Nanobody mutations at the surface of an Actinophytocola anti-anti-sigma factor

A surface rich in charged and polar side chains is well hydrated, and a binder must compensate for the water it displaces. This site on the anti-anti-sigma factor from Actinophytocola posed that problem. All structures and changes in binding described here were computed, not measured.

Target sequence: MSRNTRRAVVRRESAHQHFSVLQIHERDDLEKIHPIGEIDLYTAPMLRDAIADTERRQVPNVLVDMSEVPFLALVGVQVLREANERSTDEHRRLALVAPTHPVRRVLTLTEVTDELEIYVTLPNAMSALTRV

Starting nanobody: QVQLQESGGGLVQAGGSLRLSCTVSGRTFRNGFIGWFRQAAGKGREFVAAMRWSNGKTYHTDSVKGRFTISKDSAKNTMYLQMNSLKPEDTAVYYCAHGKNYYTVRNPDLADNWGQGTQVTVSS

The predicted pose of the binder on its target:
């Protein structure tokens, strides 16, 4: 009965506003985390929780797709920075898709772009996360 | 942005030793990985060894393990590749490169900054 598990989707929702986080099983070794809405003090814990879930399951490759995030506050940057440090320490891989200018600008201003693997498009990120 | 310059290449007889240097500059290289690649004539660039700068942890491809050693001098912002027991098949242009993590520093398509290379020729 577990034959068709290639793309499982988990949705987390917030009462704060129309904010959600989708967790999509893209491959046996890759999960995509897709926040939708603004990331601020109230919503960043949902992103942190989704990432933590992938860490507990020891998912080797995690892709955070920021394409539907119109605003990223500093608390959200810190969530991503800390997650990246944990992944590096444990030989897991974390990457971002950040196609929008507001998100890339915040990541650049906080110098996270020097630490994080960041791609502008989803196809480029998926290609880079191909094993080998 | 990270900038890298290799030096120390040359001609050496098989069984000999050579030390390559990679001088690194830029604002944020200390949070990343610096690696060595080599490219033999007519071949692609292949990963040789890398180091995570902050903690000094090193990684080597199997063919050079035990013969090549990476070290650094933090005061000079310089990484070294000590090459011992050199063989003719080690002949190549050696490049240093920067990567943001273990996976990008090992993949020539994903490493994000390169030096100009230094030639190592091992004669029999």
């Amino acid at each position: 009965m577990s034959r068709n598990t290639r793309r499982a989707v988990v949705r987390r929702e917030s009462a704060h506003q129309h904010f959600s986080v989708l967790q999509i099983h893209e491959r046996d070794d890759l999960e995509k985390i897709h926040p939708i809405g603004e990331i601020d003090l109230y919503t960043a814990p949902m992103l942190r929780d989704a990432i933590a879930d992938t860490e507990r399951r020891q998912v080797p490759n995690v892709l955070v797709d920021m394409s539907e995030v119109p605003f990223l506050a500093l608390v959200g940057v810190q969530v991503l920075r800390e997650a990246n440090e944990r992944s590096t320490d444990e030989h897991r891989r974390l990457a971002l898709v950040a196609p929008t200018h507001p998100v890339r600008r915040v990541l650049t201003l906080t110098e996270v772009t020097d630490e994080l693997e960041i791609y502008v498009t989803l196809p480029n990120a998926m290609s880079a996360l191909t094993r080998v | 942005q990270v900038q890298l310059q290799e030096s120390g290449g040359g001609l050496v007889q098989a069984g000999g030793s050579l030390r390559l240097s990679c001088t690194v500059s830029g604002r944020t290289f200390r949070n990343g990985f610096i690696g060595w690649f080599r490219q033999a004539a007519g071949k692609g660039r292949e990963f040789v060894a890398a180091m995570r700068w902050s903690n000094g942890k090193t990684y080597h491809t199997d063919s050079v393990k035990g013969r090549f050693t990476i070290s650094k001098d933090s005061a000079k912002n310089t990484m070294y590749l000590q090459m011992n027991s050199l063989k003719p098949e080690d002949t190549a242009v050696y490049y240093c490169a920067h990567g943001k993590n273990y996976y990008t520093v090992r993949n020539p398509d994903l490493a994000d900054n390169w030096g100009q290379g230094t030639q190592v020729t091992v004669s029999s």

Residues were numbered sequentially along each chain, without an antibody scheme. Each mutant was built on and compared with the current lead, initially the starting nanobody.

F33H/T104Y made the modelled interaction much weaker. In the current lead, F33 in CDR1 lay against target T88, and T104 in CDR3 against target E117. The mutant could not be placed reliably. Either a more polar ring at 33 or extra bulk at 104 may have been responsible.

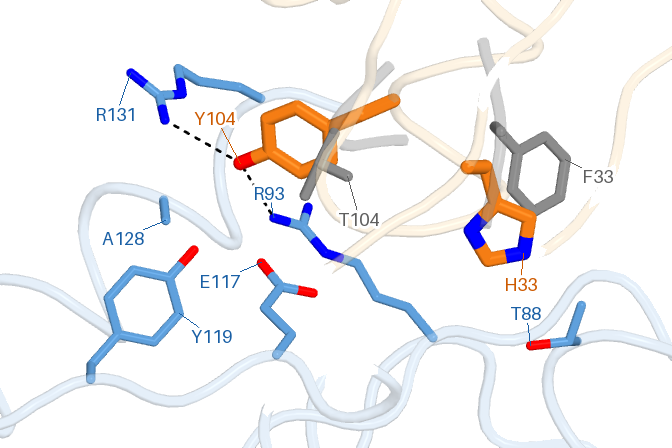
F33H/T104Y near target T88, R93, E117 and Y119, with old side chains gray, new ones orange and target residues blue. The close-ups each come from a single predicted structure, whose polar contacts are dashed; a bond that most other predictions lack is treated as absent in the text.

With T28R/K100Y/N101K, the predicted interaction weakened sharply. T28 in CDR1 had hydrogen-bonded to target D114, while CDR3 residues K100 and N101 had bonded to the target's T113 backbone and E117, respectively. Larger replacements may have disrupted this arrangement, although no dependable pose was available to show it.

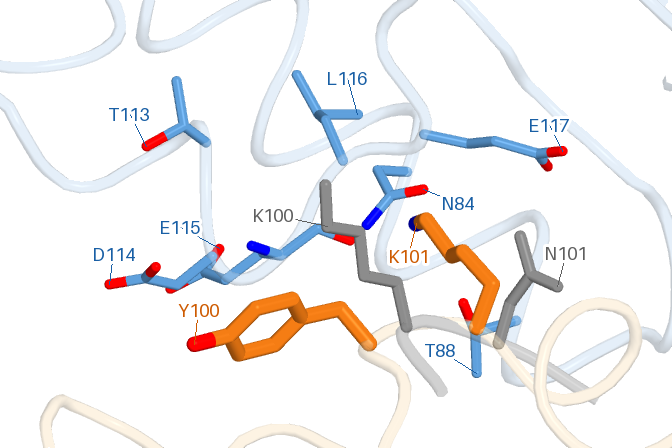
K100Y/N101K laid onto the earlier pose, near target T113, D114, E115 and E117.

The K57Q/N107I mutant had a far weaker modelled interaction. K57 in CDR2 had hydrogen-bonded to target H91, whereas N107 in CDR3 had no consistent partner. The mutant's placement was uncertain, and these contacts did not explain so large a loss.

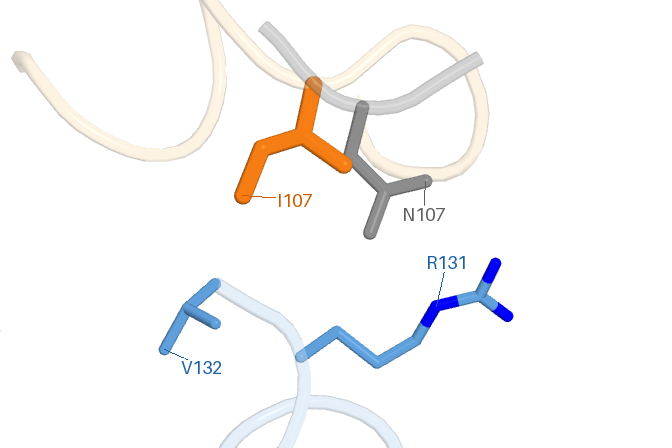
N107I beside target R131 and V132.

Y59V/Y103Q greatly weakened the computed interaction. Y59 in CDR2 had rested on target H91, and Y103 in CDR3 had bonded to that residue's backbone while lying against target R93. Both rings were removed and no reliable pose emerged, so this mutant alone could not show which mattered.

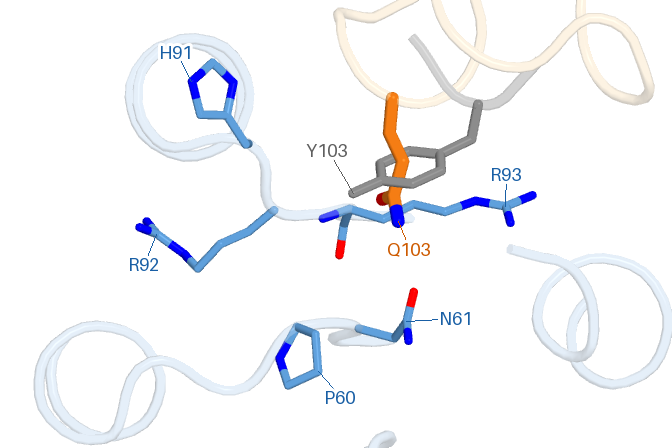
Y103Q beside target H91, R92 and R93.

S54K/Y59T made the modelled interaction stronger, and this mutant became the current lead. In CDR2, S54 had lacked a steady partner, but the longer, positive K54 formed a salt bridge with E85 on a target helix, as did binder R52. T59 gave up the tyrosine's contact with target H91. The new charge pairing probably outweighed that loss, which also suggested that Y103Q had been the more damaging mutation in the preceding mutant.

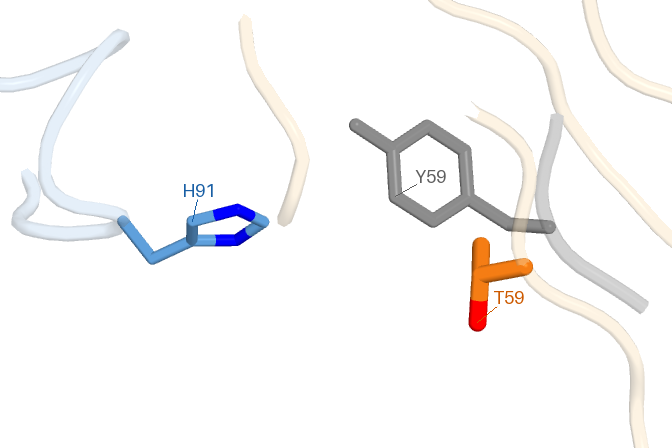
Y59T beside target H91.

With T28I/R52Y, the predicted interaction strengthened, and both mutations were carried forward. I28 lost the threonine's contact with target D114. In CDR2, Y52 still lay against target T88 but exchanged the arginine's salt bridges to target E85 and D89 for a hydrogen bond to D89. In CDR1, F29 now settled against target D114 and E115, and R30 paired with target E85. The gain may therefore have come partly from residues that were not mutated.

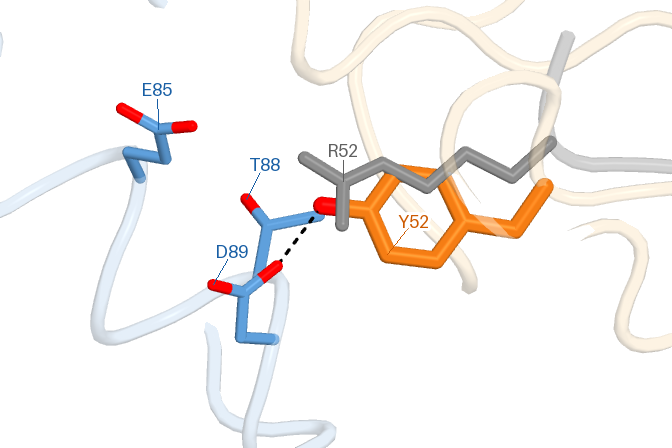
R52Y near target E85, T88 and D89.

Y52I/L110E left the modelled interaction much weaker, with no trustworthy pose. Isoleucine lacked the ring and hydroxyl with which binder Y52 could engage target T88 and D89. L110 in CDR3 had only grazed target R93, E117, Y119 and A128, but a carboxylate near E117 may have added repulsion.

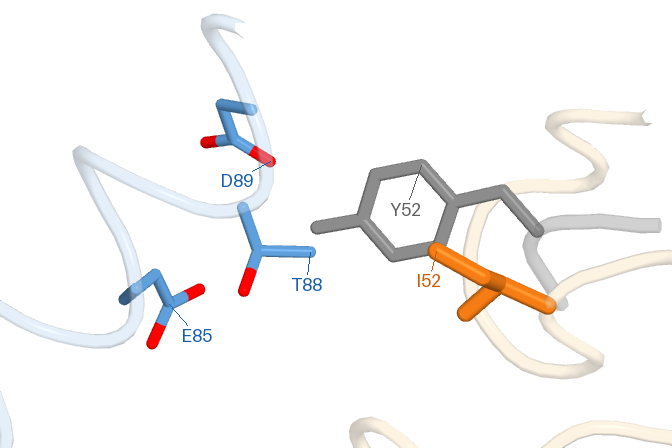
Y52I near target E85, T88 and D89.

After R27K/R30K, the computed interaction was essentially unchanged, and the current lead was kept. In CDR1, K27 preserved the arginine's salt bridge with target E111, whereas K30 no longer engaged target E85. Binder N31 also lost its contacts with target T88 and the E115 backbone. The lost contacts thus appeared dispensable.

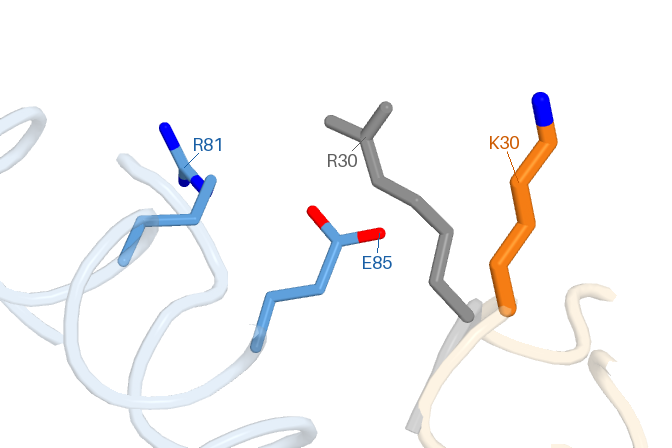
R30K near target R81 and E85.

R30H/F33Y made little difference to the modelled interaction and was not adopted. Binder Y33 lay against target T88 as phenylalanine had, suggesting room for a hydroxyl. Binder H30 lost the pairing with target E85, and binder N31 its bond to the target E115 backbone, while binder L110 regained contact with target A128.

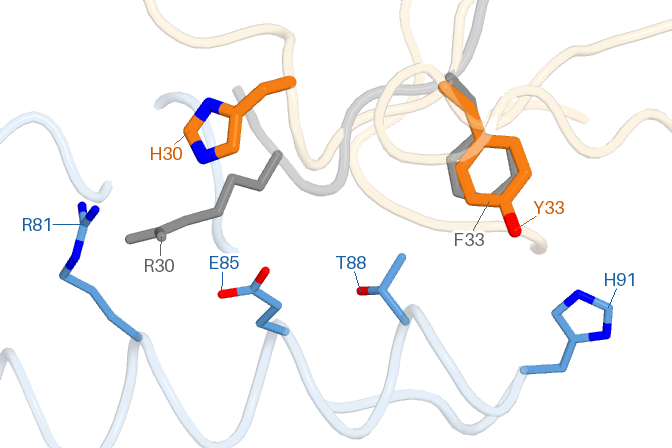
R30H/F33Y near target R81, E85, T88 and H91.

F29Q/R30M/L110I weakened the predicted interaction substantially. The binder lost F29's packing on target D114 and E115, R30's salt bridge with target E85, and contacts made by N31. Binder I110 only brushed target R93 and R131. Because similar losses at 30 and 31 had been tolerated, removal of the F29 ring was the likeliest cause, though it was not tested alone.

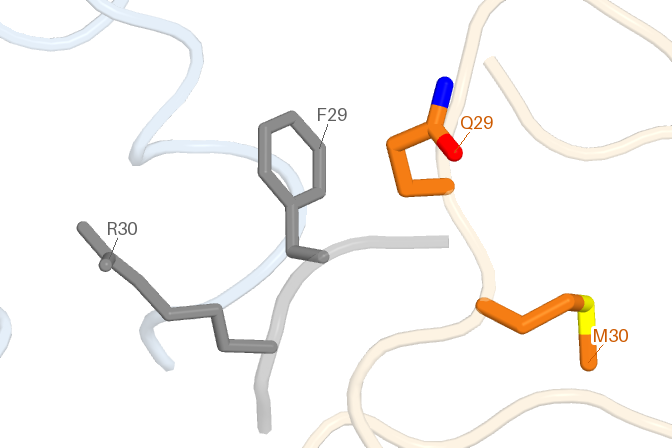
F29Q/R30M with the old binder laid onto the new pose and no target residue close enough to draw.

The T59M/Y103W/D109E mutant showed a stronger modelled interaction and became the current lead. Binder W103 gave up the tyrosine's bond to the target H91 backbone and its contact with target V132, lying instead across target H91, R92 and R93. Binder Y102 gained contact with target T88, while binder N31 lost its hold on T88 and the E115 backbone. M59 in CDR2 remained unengaged, and E109 in CDR3 kept the aspartate's salt bridge with target R131. Broader packing by the indole was a plausible, but not isolated, source of the gain.

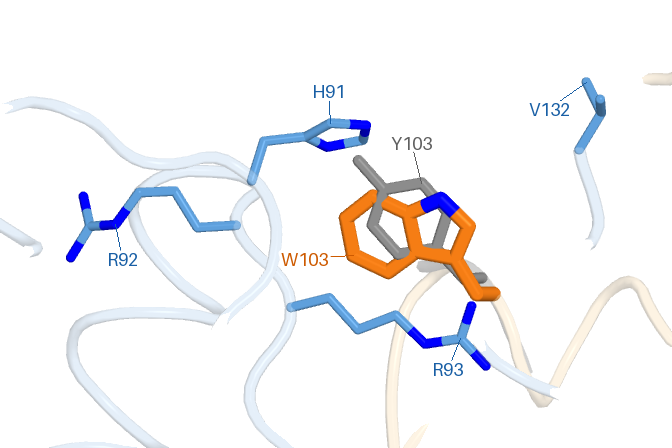
Y103W near target H91, R92, R93 and V132.

With K54N/W103D, the computed interaction became far weaker. Binder K54 had paired with target E85 and D89, and binder W103 had covered target H91 to R93. No reliable pose was found, but losing the positive charge, the large ring or both could account for the result.

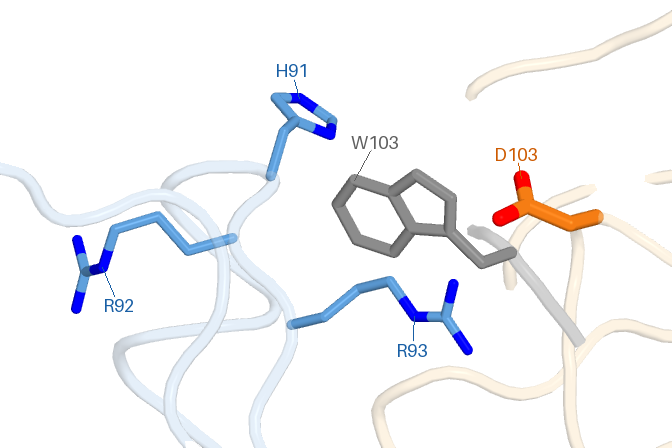
W103D beside target H91, R92 and R93.

Y52S/K54T/H98K gave a much weaker modelled interaction. The short CDR2 replacements lost the contacts with target E85, T88 and D89, the pose shifted, and binder R30 and Y102 lost contacts too. In CDR3, K98 bonded to the backbone of target D114, a residue the histidine had scarcely reached. Neither this bond nor new packing by binder N31, K57 and W103 compensated, suggesting that the longer CDR2 side chains had helped orient the nanobody.

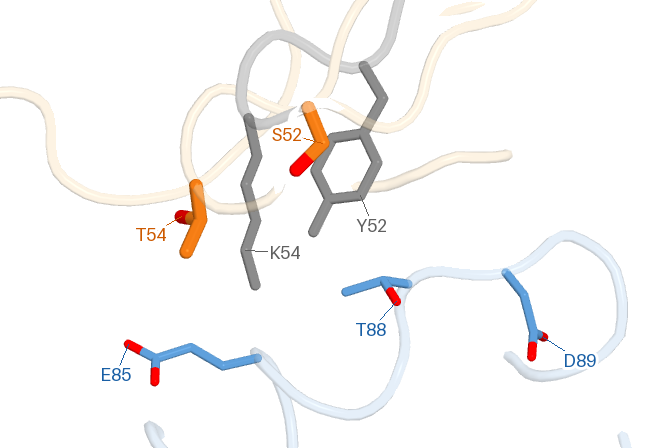
Y52S/K54T near target E85, T88 and D89.

R27K/W103P sharply weakened the predicted interaction and left the pose unresolved. Since K27 had earlier maintained the salt bridge to target E111, W103P was the more probable cause. Proline removed the aromatic face that had met target H91 to R93 and may also have distorted CDR3.

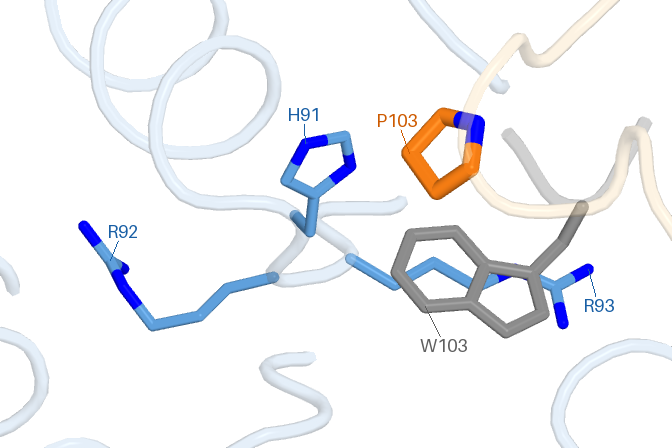
W103P beside target H91, R92 and R93.

For R27G/Y52D/K54Y, the modelled interaction was far weaker. The mutations removed the positive partners of target E111, E85 and D89 at binder positions 27 and 54, and put a carboxylate where Y52 had bonded to target D89. Charge mismatch was a reasonable inference, although the mutant could not be positioned with confidence.

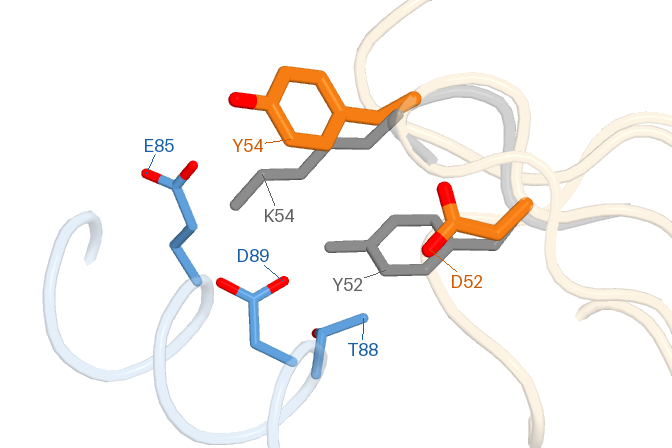
Y52D/K54Y laid onto the earlier pose, near target E85, T88 and D89.

R27L/N101G made the computed interaction much weaker, and no dependable pose resulted. Leucine could not reproduce binder R27's salt bridge with target E111, and glycine removed the side chain of binder N101, which had bonded to target E117. Their separate costs remained unknown.

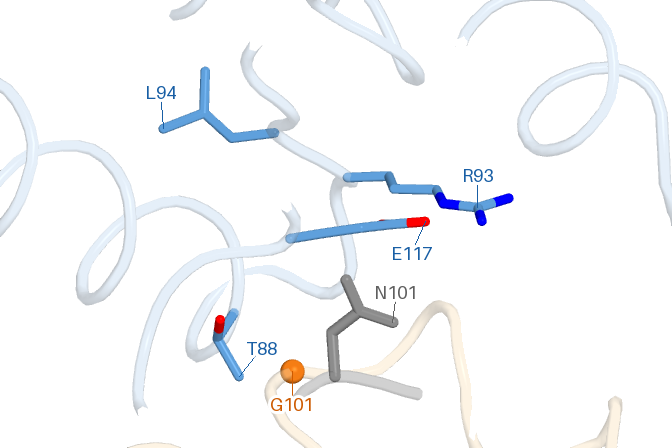
N101G laid onto the earlier pose, near target T88, R93, L94 and E117.

With Y52K/K57Q/W103D, the modelled interaction weakened greatly and placement became uncertain. Binder K57 had only skimmed target H91 in the current lead. The loss more plausibly reflected removal of the rings at 52 and 103, which had lain against target T88 and H91 to R93, although a cost from K57Q could not be excluded.

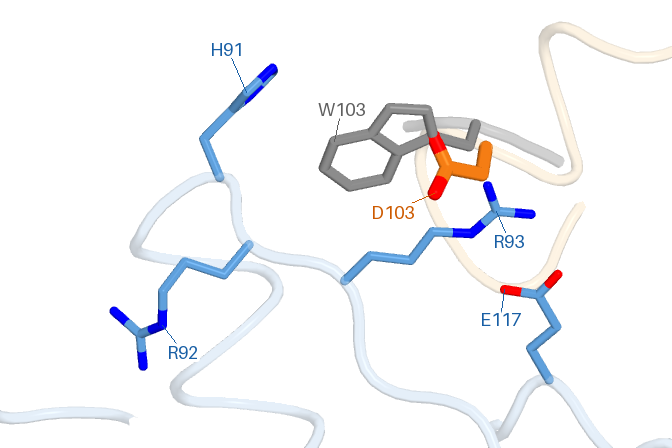
W103D near target H91, R92, R93 and E117.

The best design overall carried T28I/R52Y/S54K/Y59M/Y103W/D109E. Its interface was predicted with confidence, and its modelled interaction was far stronger than that of the starting nanobody.

Final sequence: QVQLQESGGGLVQAGGSLRLSCTVSGRIFRNGFIGWFRQAAGKGREFVAAMYWKNGKTMHTDSVKGRFTISKDSAKNTMYLQMNSLKPEDTAVYYCAHGKNYWTVRNPELADNWGQGTQVTVSS

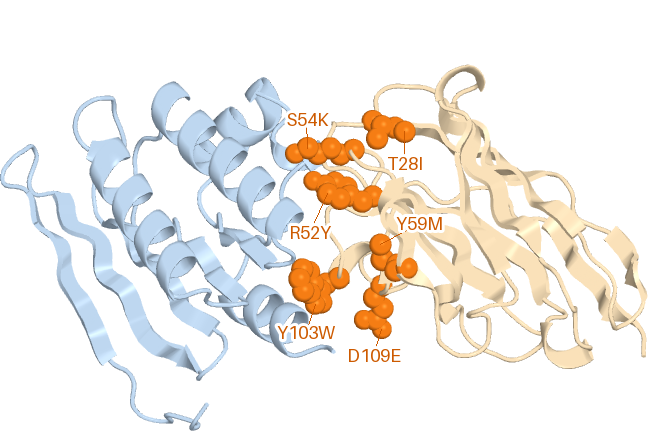
The final complex, with the target pale blue, the binder pale orange and side chains that differ from the start shown as orange spheres.

The predictions favored aromatic packing flanked by complementary charges, although mutations always came in groups and individual roles were inferred. On the binder, they favored a large aromatic at 103 against target H91 to R93, tyrosine at 52 against target T88 and D89, and lysine at 54 facing target E85 and D89. Binder F29 covered target D114 and E115, and either phenylalanine or tyrosine at binder position 33 suited target T88. A positive residue at binder position 27 matched target E111, an acidic one at 109 matched target R131, and binder K100 and N101 supplied hydrogen bonds to the target backbone and E117. Binder positions 30 and 59 appeared more permissive. The predictions disfavored combinations that removed the rings at 29 or 103, placed small, aliphatic or acidic residues at 52, or stripped away the positive charges at 27 and 54 and the hydrogen bonding at 100 and 101.